Interviewer: The target is a response regulator receiver domain protein from Campylobacterota, and the binder is a minibinder.

The target sequence is: MKILLIEDDEKIAKNIEKVFRQIGYRIDIAKDGEEGLYMAQNNNYDVLIVDWMLPKISGIDLLKKLKKEKNTPALILTAKSDIEDKVEGLNVADDYLTKPFEFEELIARVKALYRRSNNLNDNIIRVADLELNPETKEVRRAGKLIELTAKQFELLKYLMINKNKIVNTDMIQSNLWEMDDEINSNVINVYISHLRKKIDKDFDKKLIKTYRGMGFKLSDE

The starting binder is: MSNYSFRIEEVEIEGKTETVLAFRDYDGDGEPYVVQSLALDEETAERLRRVAAESRDDDEALREARRVLREAGFDESEFDFFEPVR

Modelled complex:
């Protein structure tokens, strides 16, 4: 998870940074609303933590401007307990937390925003009777649990996200392997063969199809 | 018709050697590429090696290889673009 914290109070920012780094999350810090808006527009963050009161651009105005381009989930930190301010924040932010706060509560709200944004609880990926849960890493074909290696799972997920579209070995390599990895097209074909054995071999309807000279497609058609 | 070949090969996957039936095809400039690879268990690989060694011509080899693949549980769509070699 990659977080952008937009907070002008150096002590608060350092404490939050320490907490999130300790649990293995990546975090960048912006010290005012202009820097924060620029970073949020030009980088991909999973969650924003935004102080309401910031130099230059307020946290609310930052989120209003950002929402024209991106839907990055945002948590507002506020020292205000005024209900009217909180109502405005709820219109542009996805959640809020009043200062002072417990770090455990901050972490829990950030995790909840990440989960909702990715729809991990509500978005089991389905193609025909094939189901993939990105959160649990569980895969089922006609209700039967299918055991996959980590790379087989990522390949299946990529094919399912691109259902009804032909993907070639270059697309698969670019999305599942690093540029520096020494992977040839034969390796990818072997992964496809293993997936077929696990999800198609024992079932009447075959979901993975090969298009000679073009690539592979996962389809229920 | 595309110019293509298939053979039993070994491929390293995650530090493990896998035996495969690799199907290669040529594009218009003569550079071969892998169109299909079928991961073989040891029994199927041995049967296919015997087919290659014992067949009198390429047409017999292909017919017997397709029979071996069907008996090993491969679906026809995984090898339906194999063509007999004259």
């Amino acid at each position: 998870m990659k977080i952008l914290l937009i907070e002008d109070d150096e002590k608060i920012a350092k404490n939050i940074e320490k907490v999130f780094r300790q649990i293995g999350y990546r975090i960048d810090i912006a010290k005012d609303g202009e820097e924060g808006l620029y970073m949020a527009q030009n980088n991909n963050y999973d969650v924003l933590i935004v102080d309401w009161m910031l130099p230059k651009i307020s946290g609310i105005d930052l989120l209003k401007k950002l929402k024209k381009e991106k839907n990055t989930p945002a948590l507002i930190l506020t020292a205000k307990s005024d209900i009217e301010d909180k109502v405005e924040g709820l219109n542009v932010a996805d959640d809020y937390l009043t200062k002072p706060f417990e770090f455990e509560e901050l972490i829990a709200r950030v995790k909840a925003l990440y989960r909702r944004s990715n729809n991990l609880n509500d978005n089991i990926i389905r193609v025909a009777d094939l189901e993939l849960n990105p959160e649990t890493k569980e895969v089922r074909r006609a209700g039967k649990l299918i055991e996959l290696t980590a790379k087989q799972f990522e390949l299946l997920k990529y094919l399912m996200i691109n259902k009804n579209k032909i993907v070639n070995t270059d697309m698969i390599q670019s999305n599942l392997w690093e540029m520096d990895d020494e992977i040839n097209s034969n390796v990818i074909n072997v992964y496809i063969s293993h997936l077929r054995k696990k999800i198609d071999k024992d079932f009447d309807k075959k979901l993975i199809k090969t298009y000679r000279g073009m690539g592979f497609k996962l389809s229920d058609e | 018709m595309s110019n293509y070949s298939f053979r039993i090969e070994e491929v390293e996957i995650e530090g493990k050697t896998e035996t495969v039936l690799a199907f290669r095809d040529y594009d218009g400039d003569g550079e071969p590429y892998v169109v299909q690879s079928l991961a073989l268990d040891e029994e199927t690989a041995e049967r296919l090696r015997r087919v290659a060694a014992e067949s009198r011509d390429d047409d017999e080899a292909l017919r017997e290889a397709r029979r071996v693949l069907r008996e090993a549980g491969f679906d026809e769509s995984e090898f339906d673009f194999f063509e007999p070699v004259r």

Where do they meet?

Designer: Binder strands and loops cover the target's helical stretch from Asn186 to Lys197 and a neighboring patch including Lys206, Thr210 and Arg212. Residues we mention above 100 are the target's; the rest are the binder's. All structures and binding changes here are computed, not measured experimentally.

Interviewer: The first round changes binder loop residue Phe81, which rests against target Thr210 and Arg212. Is Phe81→Ile an upgrade?

Designer: No, more of a predicted sidegrade, so the start remains the working design. Isoleucine keeps only the Arg212 contact, suggesting the ring is dispensable.

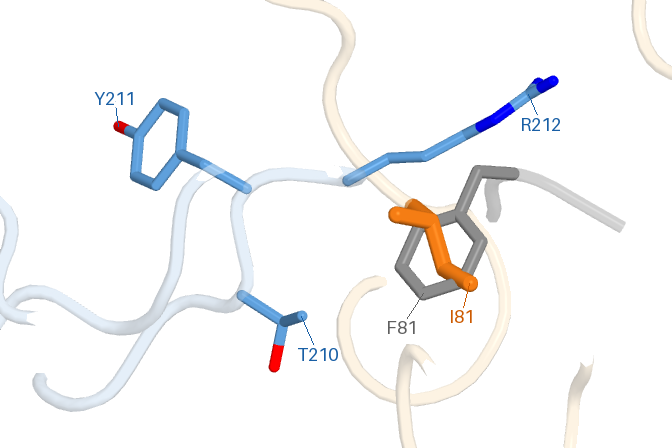
Phe81→Ile near Thr210, Tyr211 and Arg212, with the old side chain gray, the new one orange and target residues blue. Each close-up shows one of several predicted models, with close polar atoms joined by dashes; a bond that most other predictions lack is treated as absent in the text.

Interviewer: On the second strand, Phe23 has no steady contact, while Asp25 forms a salt bridge with Arg212. Does Phe23→Asp + Asp25→Leu tend to improve or spoil binding?

Designer: It seems to do neither in the prediction, and is not kept. Asp23 takes over the bridge while Leu25 touches Arg212, so relocating the charge may be an even trade.

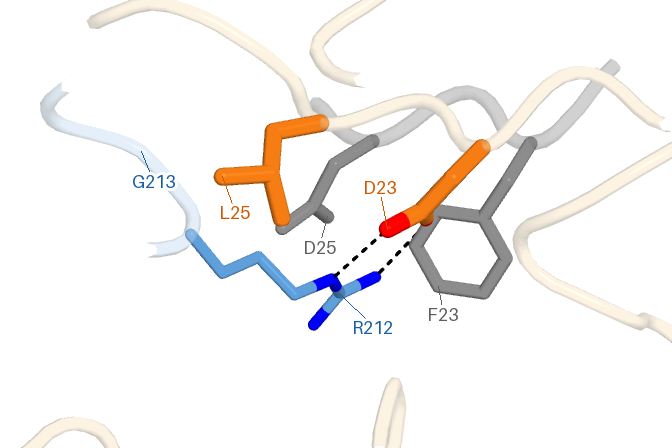
Phe23→Asp + Asp25→Leu beside target Arg212 and Gly213.

Interviewer: Phe6, on the first strand, has no steady target contact. Is the Phe6→Leu variant predicted to bind more strongly?

Designer: Yes, far more strongly, and it becomes the working design. Leu6 makes no steady contact either, but Phe23 now meets Arg212 and Gln36 hydrogen-bonds to Arg196. The smaller side chain may act indirectly, by changing how the strands settle.

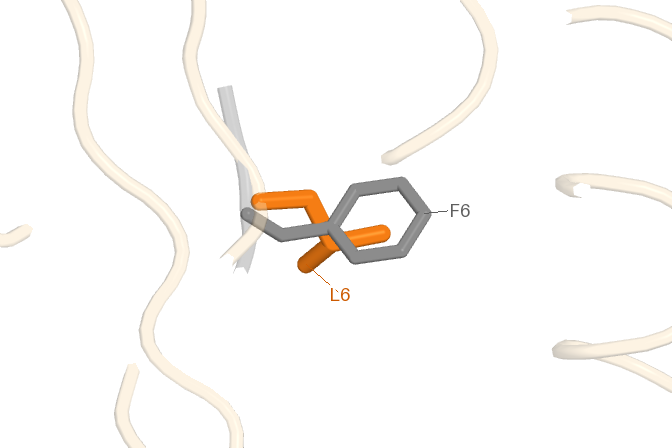
Phe6→Leu, with no target residue close enough to show.

Interviewer: Ile13, on the first strand, touches Val187, Val190 and Tyr191. Ala39, on the third, makes backbone hydrogen bonds to Ser193 and Lys197. Is Ile13→Val + Ala39→Val an upgrade?

Designer: Yes, a predicted upgrade, and both carry forward. Val13 keeps the same partners. Val39 retains the backbone bonds and adds packing against Val190, Ser193, His194 and Lys197. Fuller coverage of the helix could explain the gain, though neither substitution is tested alone.

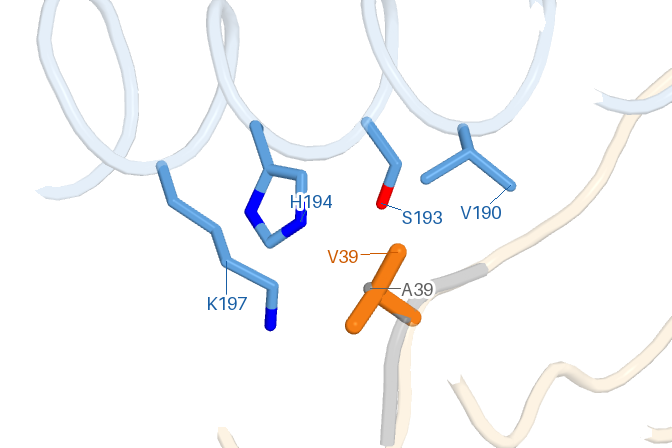
Ala39→Val among target Val190, Ser193, His194 and Lys197.

Interviewer: On the third strand, Val35 touches Arg212, while Ser37 hydrogen-bonds to Asn186 and touches Asn189. Does Val35→Ile + Ser37→His improve or spoil binding?

Designer: It spoils predicted binding badly and is dropped. Both keep their neighbors, but the Asn186 hydrogen bond disappears, and Val34 loses both asparagines. The added bulk may keep the strand from lying close.

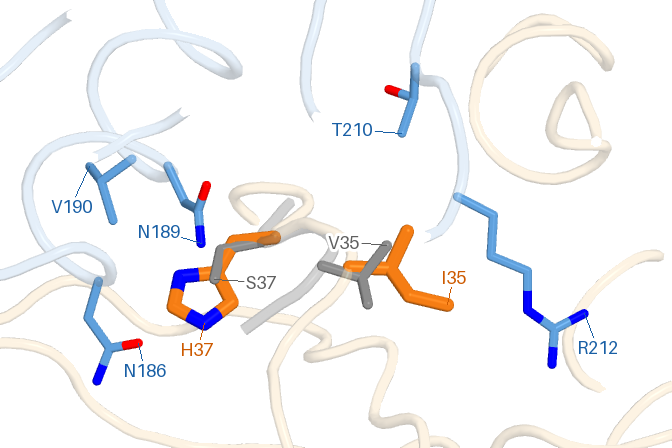
Val35→Ile + Ser37→His with target Asn186, Asn189 and Arg212.

Interviewer: In the loops, Phe74 grazes Lys197. Phe81 touches Thr210 and Arg212, with a backbone hydrogen bond to the latter. Is Phe74→Tyr + Phe81→Gln predicted to bind more strongly?

Designer: Yes, it appears to, and both join the working design. Tyr74 still only grazes Lys197; Gln81 keeps the Thr210 contact and backbone bond. Asp75 gains a salt bridge to Lys206, Ser77 meets that lysine, and Tyr33 hydrogen-bonds to Gly213's backbone, although Gln36's hydrogen bonds and Phe23's packing go. More polar loops may sit better on this charged surface, but the credit belongs to the pair.

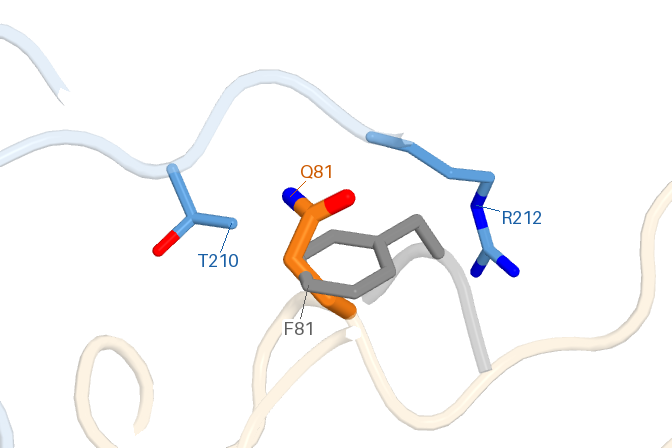
Phe81→Gln beside target Thr210 and Arg212.

Interviewer: Tyr4, on the first strand, currently lacks a steady target contact. Is Tyr4→Leu an upgrade?

Designer: No, a large predicted downgrade, so tyrosine stays. Leu4 reaches Arg212 and Gln36 regains its hydrogen bonds, but those from Ser37 to Asn186 and Tyr33 to Gly213 vanish. Tyrosine may help position the third strand indirectly.

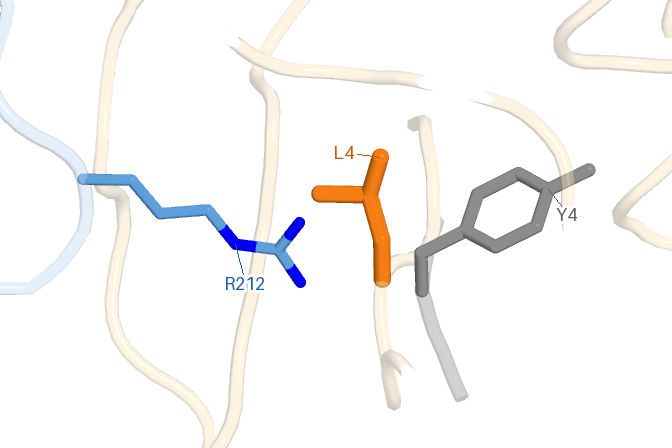
Tyr4→Leu near target Arg212.

Interviewer: First-strand Val11 rests on Val187 and Val190, while third-strand Leu38 skims Ser193 and Lys197. Does Val11→Leu + Leu38→Val help or hurt binding?

Designer: Neither, by the prediction, so the working design stands. Leu11 shifts to Asn186, and Val38 remains peripheral. Val13 loses Val190 while Val39 gains it, so the changes may cancel.

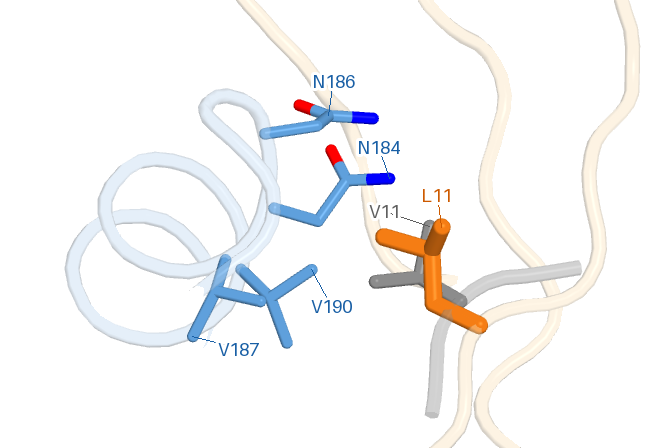
Val11→Leu with target Asn184, Asn186, Val187 and Val190.

Interviewer: Val39 touches His194 and makes backbone bonds to Ser193 and Lys197; loop residue Ser77 touches Lys206. Is Val39→Gly + Ser77→Asp expected to bind more strongly?

Designer: No, it appears to bind far more weakly and is discarded. Gly39 keeps only the Ser193 bond, Asp77 touches Lys206 without a salt bridge, and Glu78 loses its bridge to Lys197. Glycine removes packing and adds flexibility, plausibly loosening the strand, though the aspartate may contribute.

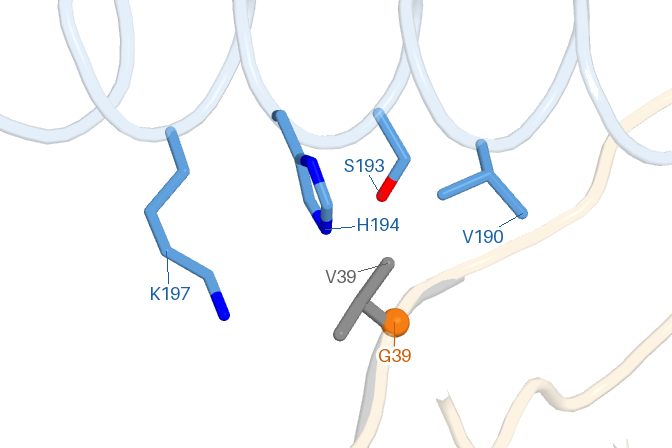
Val39→Gly facing target Val190, Ser193, His194 and Lys197.

Interviewer: Leu38 lightly brushes Ser193 and Lys197, and loop residue Glu78 has that Lys197 bridge. Is Leu38→Thr + Glu78→Phe an upgrade?

Designer: No, a steep predicted downgrade, and neither is kept. Thr38 just brushes Ser193, while Phe78 lies against Thr210. An uncharged ring cannot replace the salt bridge, which may explain the loss.

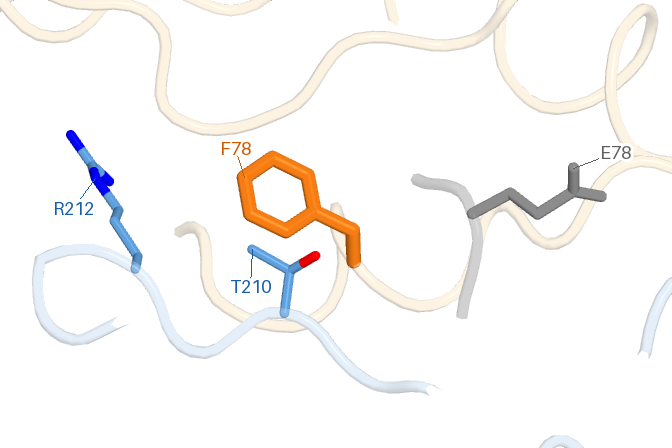
Glu78→Phe near target Thr210 and Arg212.

Interviewer: Third-strand Gln36 has only glancing contact with Asn189, Arg196 and Thr210. Does Gln36→Tyr tend to improve or spoil binding?

Designer: It is predicted to spoil it severely, so glutamine stays. Tyr36 hydrogen-bonds to Arg196 and leans on it and Thr210. However, Glu78's bridge, Tyr33's bond to Gly213 and Gln81's backbone bond all disappear. Accommodating the ring may displace more useful contacts.

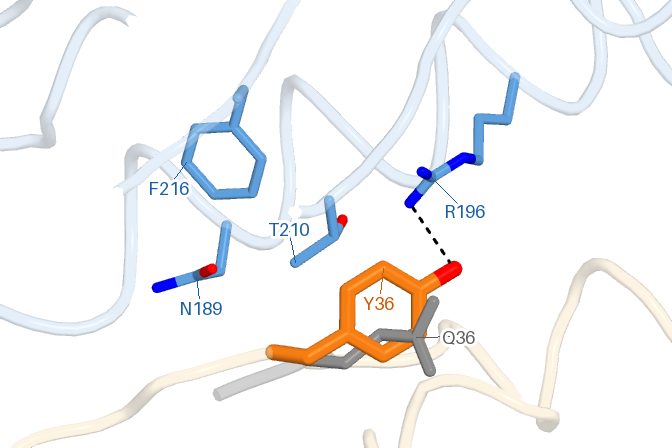
Gln36→Tyr among target Asn189, Arg196, Thr210 and Phe216.

Interviewer: Leu38 still skims Ser193 and Lys197, and Glu78 pairs with Lys197. Is Leu38→Ala + Glu78→Tyr predicted to bind more strongly?

Designer: No, much more weakly, and it is dropped. Ala38 grazes Ser193 and Tyr78 hydrogen-bonds to Arg196, but the bridges to Lys197 and Lys206 go. Both aromatic replacements of Glu78 fare poorly, suggesting its charge matters. Each also changes Leu38, however, so the cause is not isolated.

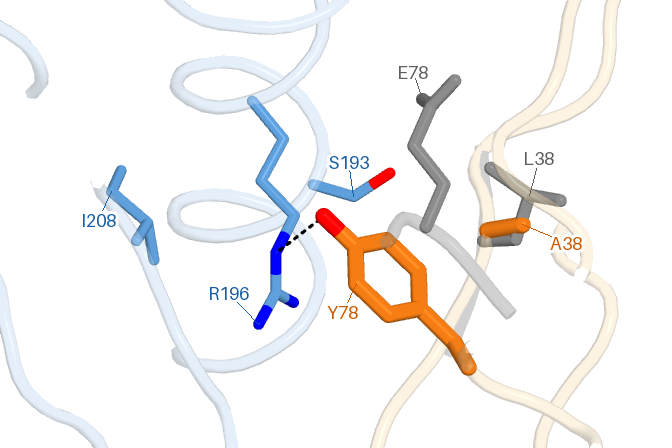
Leu38→Ala + Glu78→Tyr with target Ser193, Arg196 and Ile208.

Interviewer: Val85, near the binder's end, rests against Arg212. Is Val85→Glu an upgrade?

Designer: No, a computed sidegrade, so valine stays. Glu85 hardly reaches Arg212 and forms no salt bridge. A nearby opposite charge apparently offers little without suitable geometry.

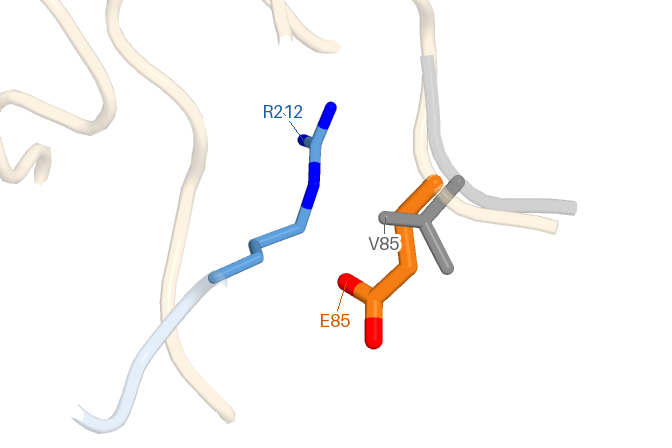
Val85→Glu beside target Arg212.

Interviewer: Val13 touches Val187, Val190 and Tyr191. Next door in a loop, Glu14 lies against Tyr191 and hydrogen-bonds to it. Does Val13→Leu + Glu14→Asp improve or spoil binding?

Designer: It seems to do neither in the prediction, and is set aside. Leu13 retains Val187 and Tyr191, Asp14 keeps the hydrogen bond, and Val20 picks up Val190. The similar chemistry probably preserves what this patch needs.

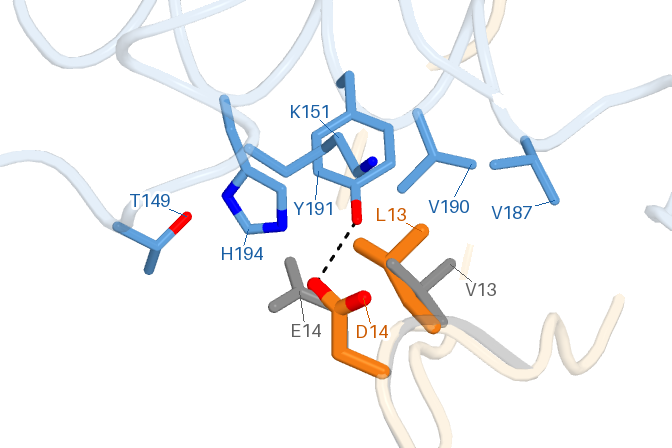
Val13→Leu + Glu14→Asp near target Val187, Val190 and Tyr191.

Interviewer: Phe23 only grazes Arg212, while loop residue Glu83 makes a backbone hydrogen bond to it. Is Phe23→Asp + Glu83→Gln predicted to bind more strongly?

Designer: No, more weakly, so it is not kept. Asp23 forms a salt bridge with Arg212, but Gln83 merely touches the arginine, and Glu9 loses its hydrogen bond to Asn186. Since Asp23 is tolerated alongside Leu25 earlier, the cost may come from Gln83 or from placing Asp23 near negatively charged Asp25.

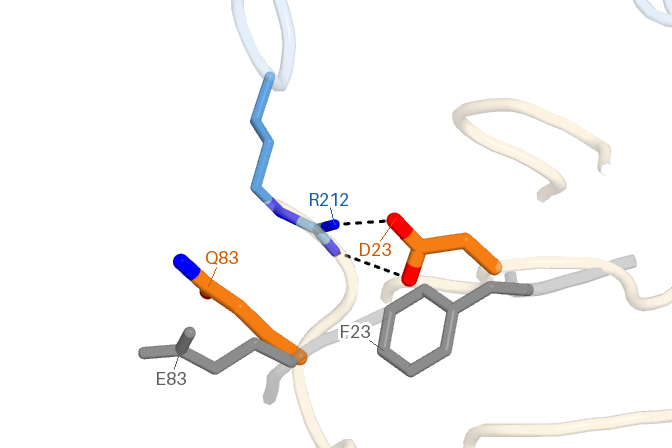
Phe23→Asp + Glu83→Gln around target Arg212.

Interviewer: Which design comes out best overall?

Designer: The one carrying Phe6→Leu + Ile13→Val + Ala39→Val + Phe74→Tyr + Phe81→Gln. It is predicted to bind far better than the start, with a confidently modelled interface.

Its sequence is: MSNYSLRIEEVEVEGKTETVLAFRDYDGDGEPYVVQSLVLDEETAERLRRVAAESRDDDEALREARRVLREAGYDESEFDQFEPVR

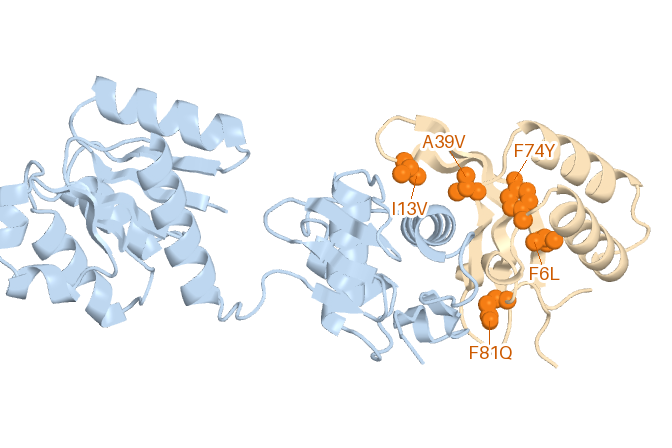
The final complex, with the target pale blue, the binder pale orange and side chains that differ from the start as orange spheres.

Interviewer: What does this target want from a binder?

Designer: Along the target helix, the predictions favor aliphatic side chains at binder positions 11 and 13, and valine at 39, whose backbone bonds to Ser193 and Lys197. Polar partners flank them: Glu9 and a small Ser37 for Asn186, an acid at 14 for Tyr191, and Glu18 for His194.

The target's positive charges are met by Glu78 at Lys197, Asp75 at Lys206 and Asp25 at Arg212. Backbone bonds from 81 and 83 also hold Arg212, and Tyr33 bonds to Gly213. The predictions further favor the more polar pair Tyr74 and Gln81, plus Leu6 and Tyr4, which seem to act indirectly.

They disfavor tyrosine at 36 and, judging from paired substitutions, extra bulk at 35 and 37, glycine at 39 and aromatics at 78. A new contact is not expected to help when it costs established ones across the site.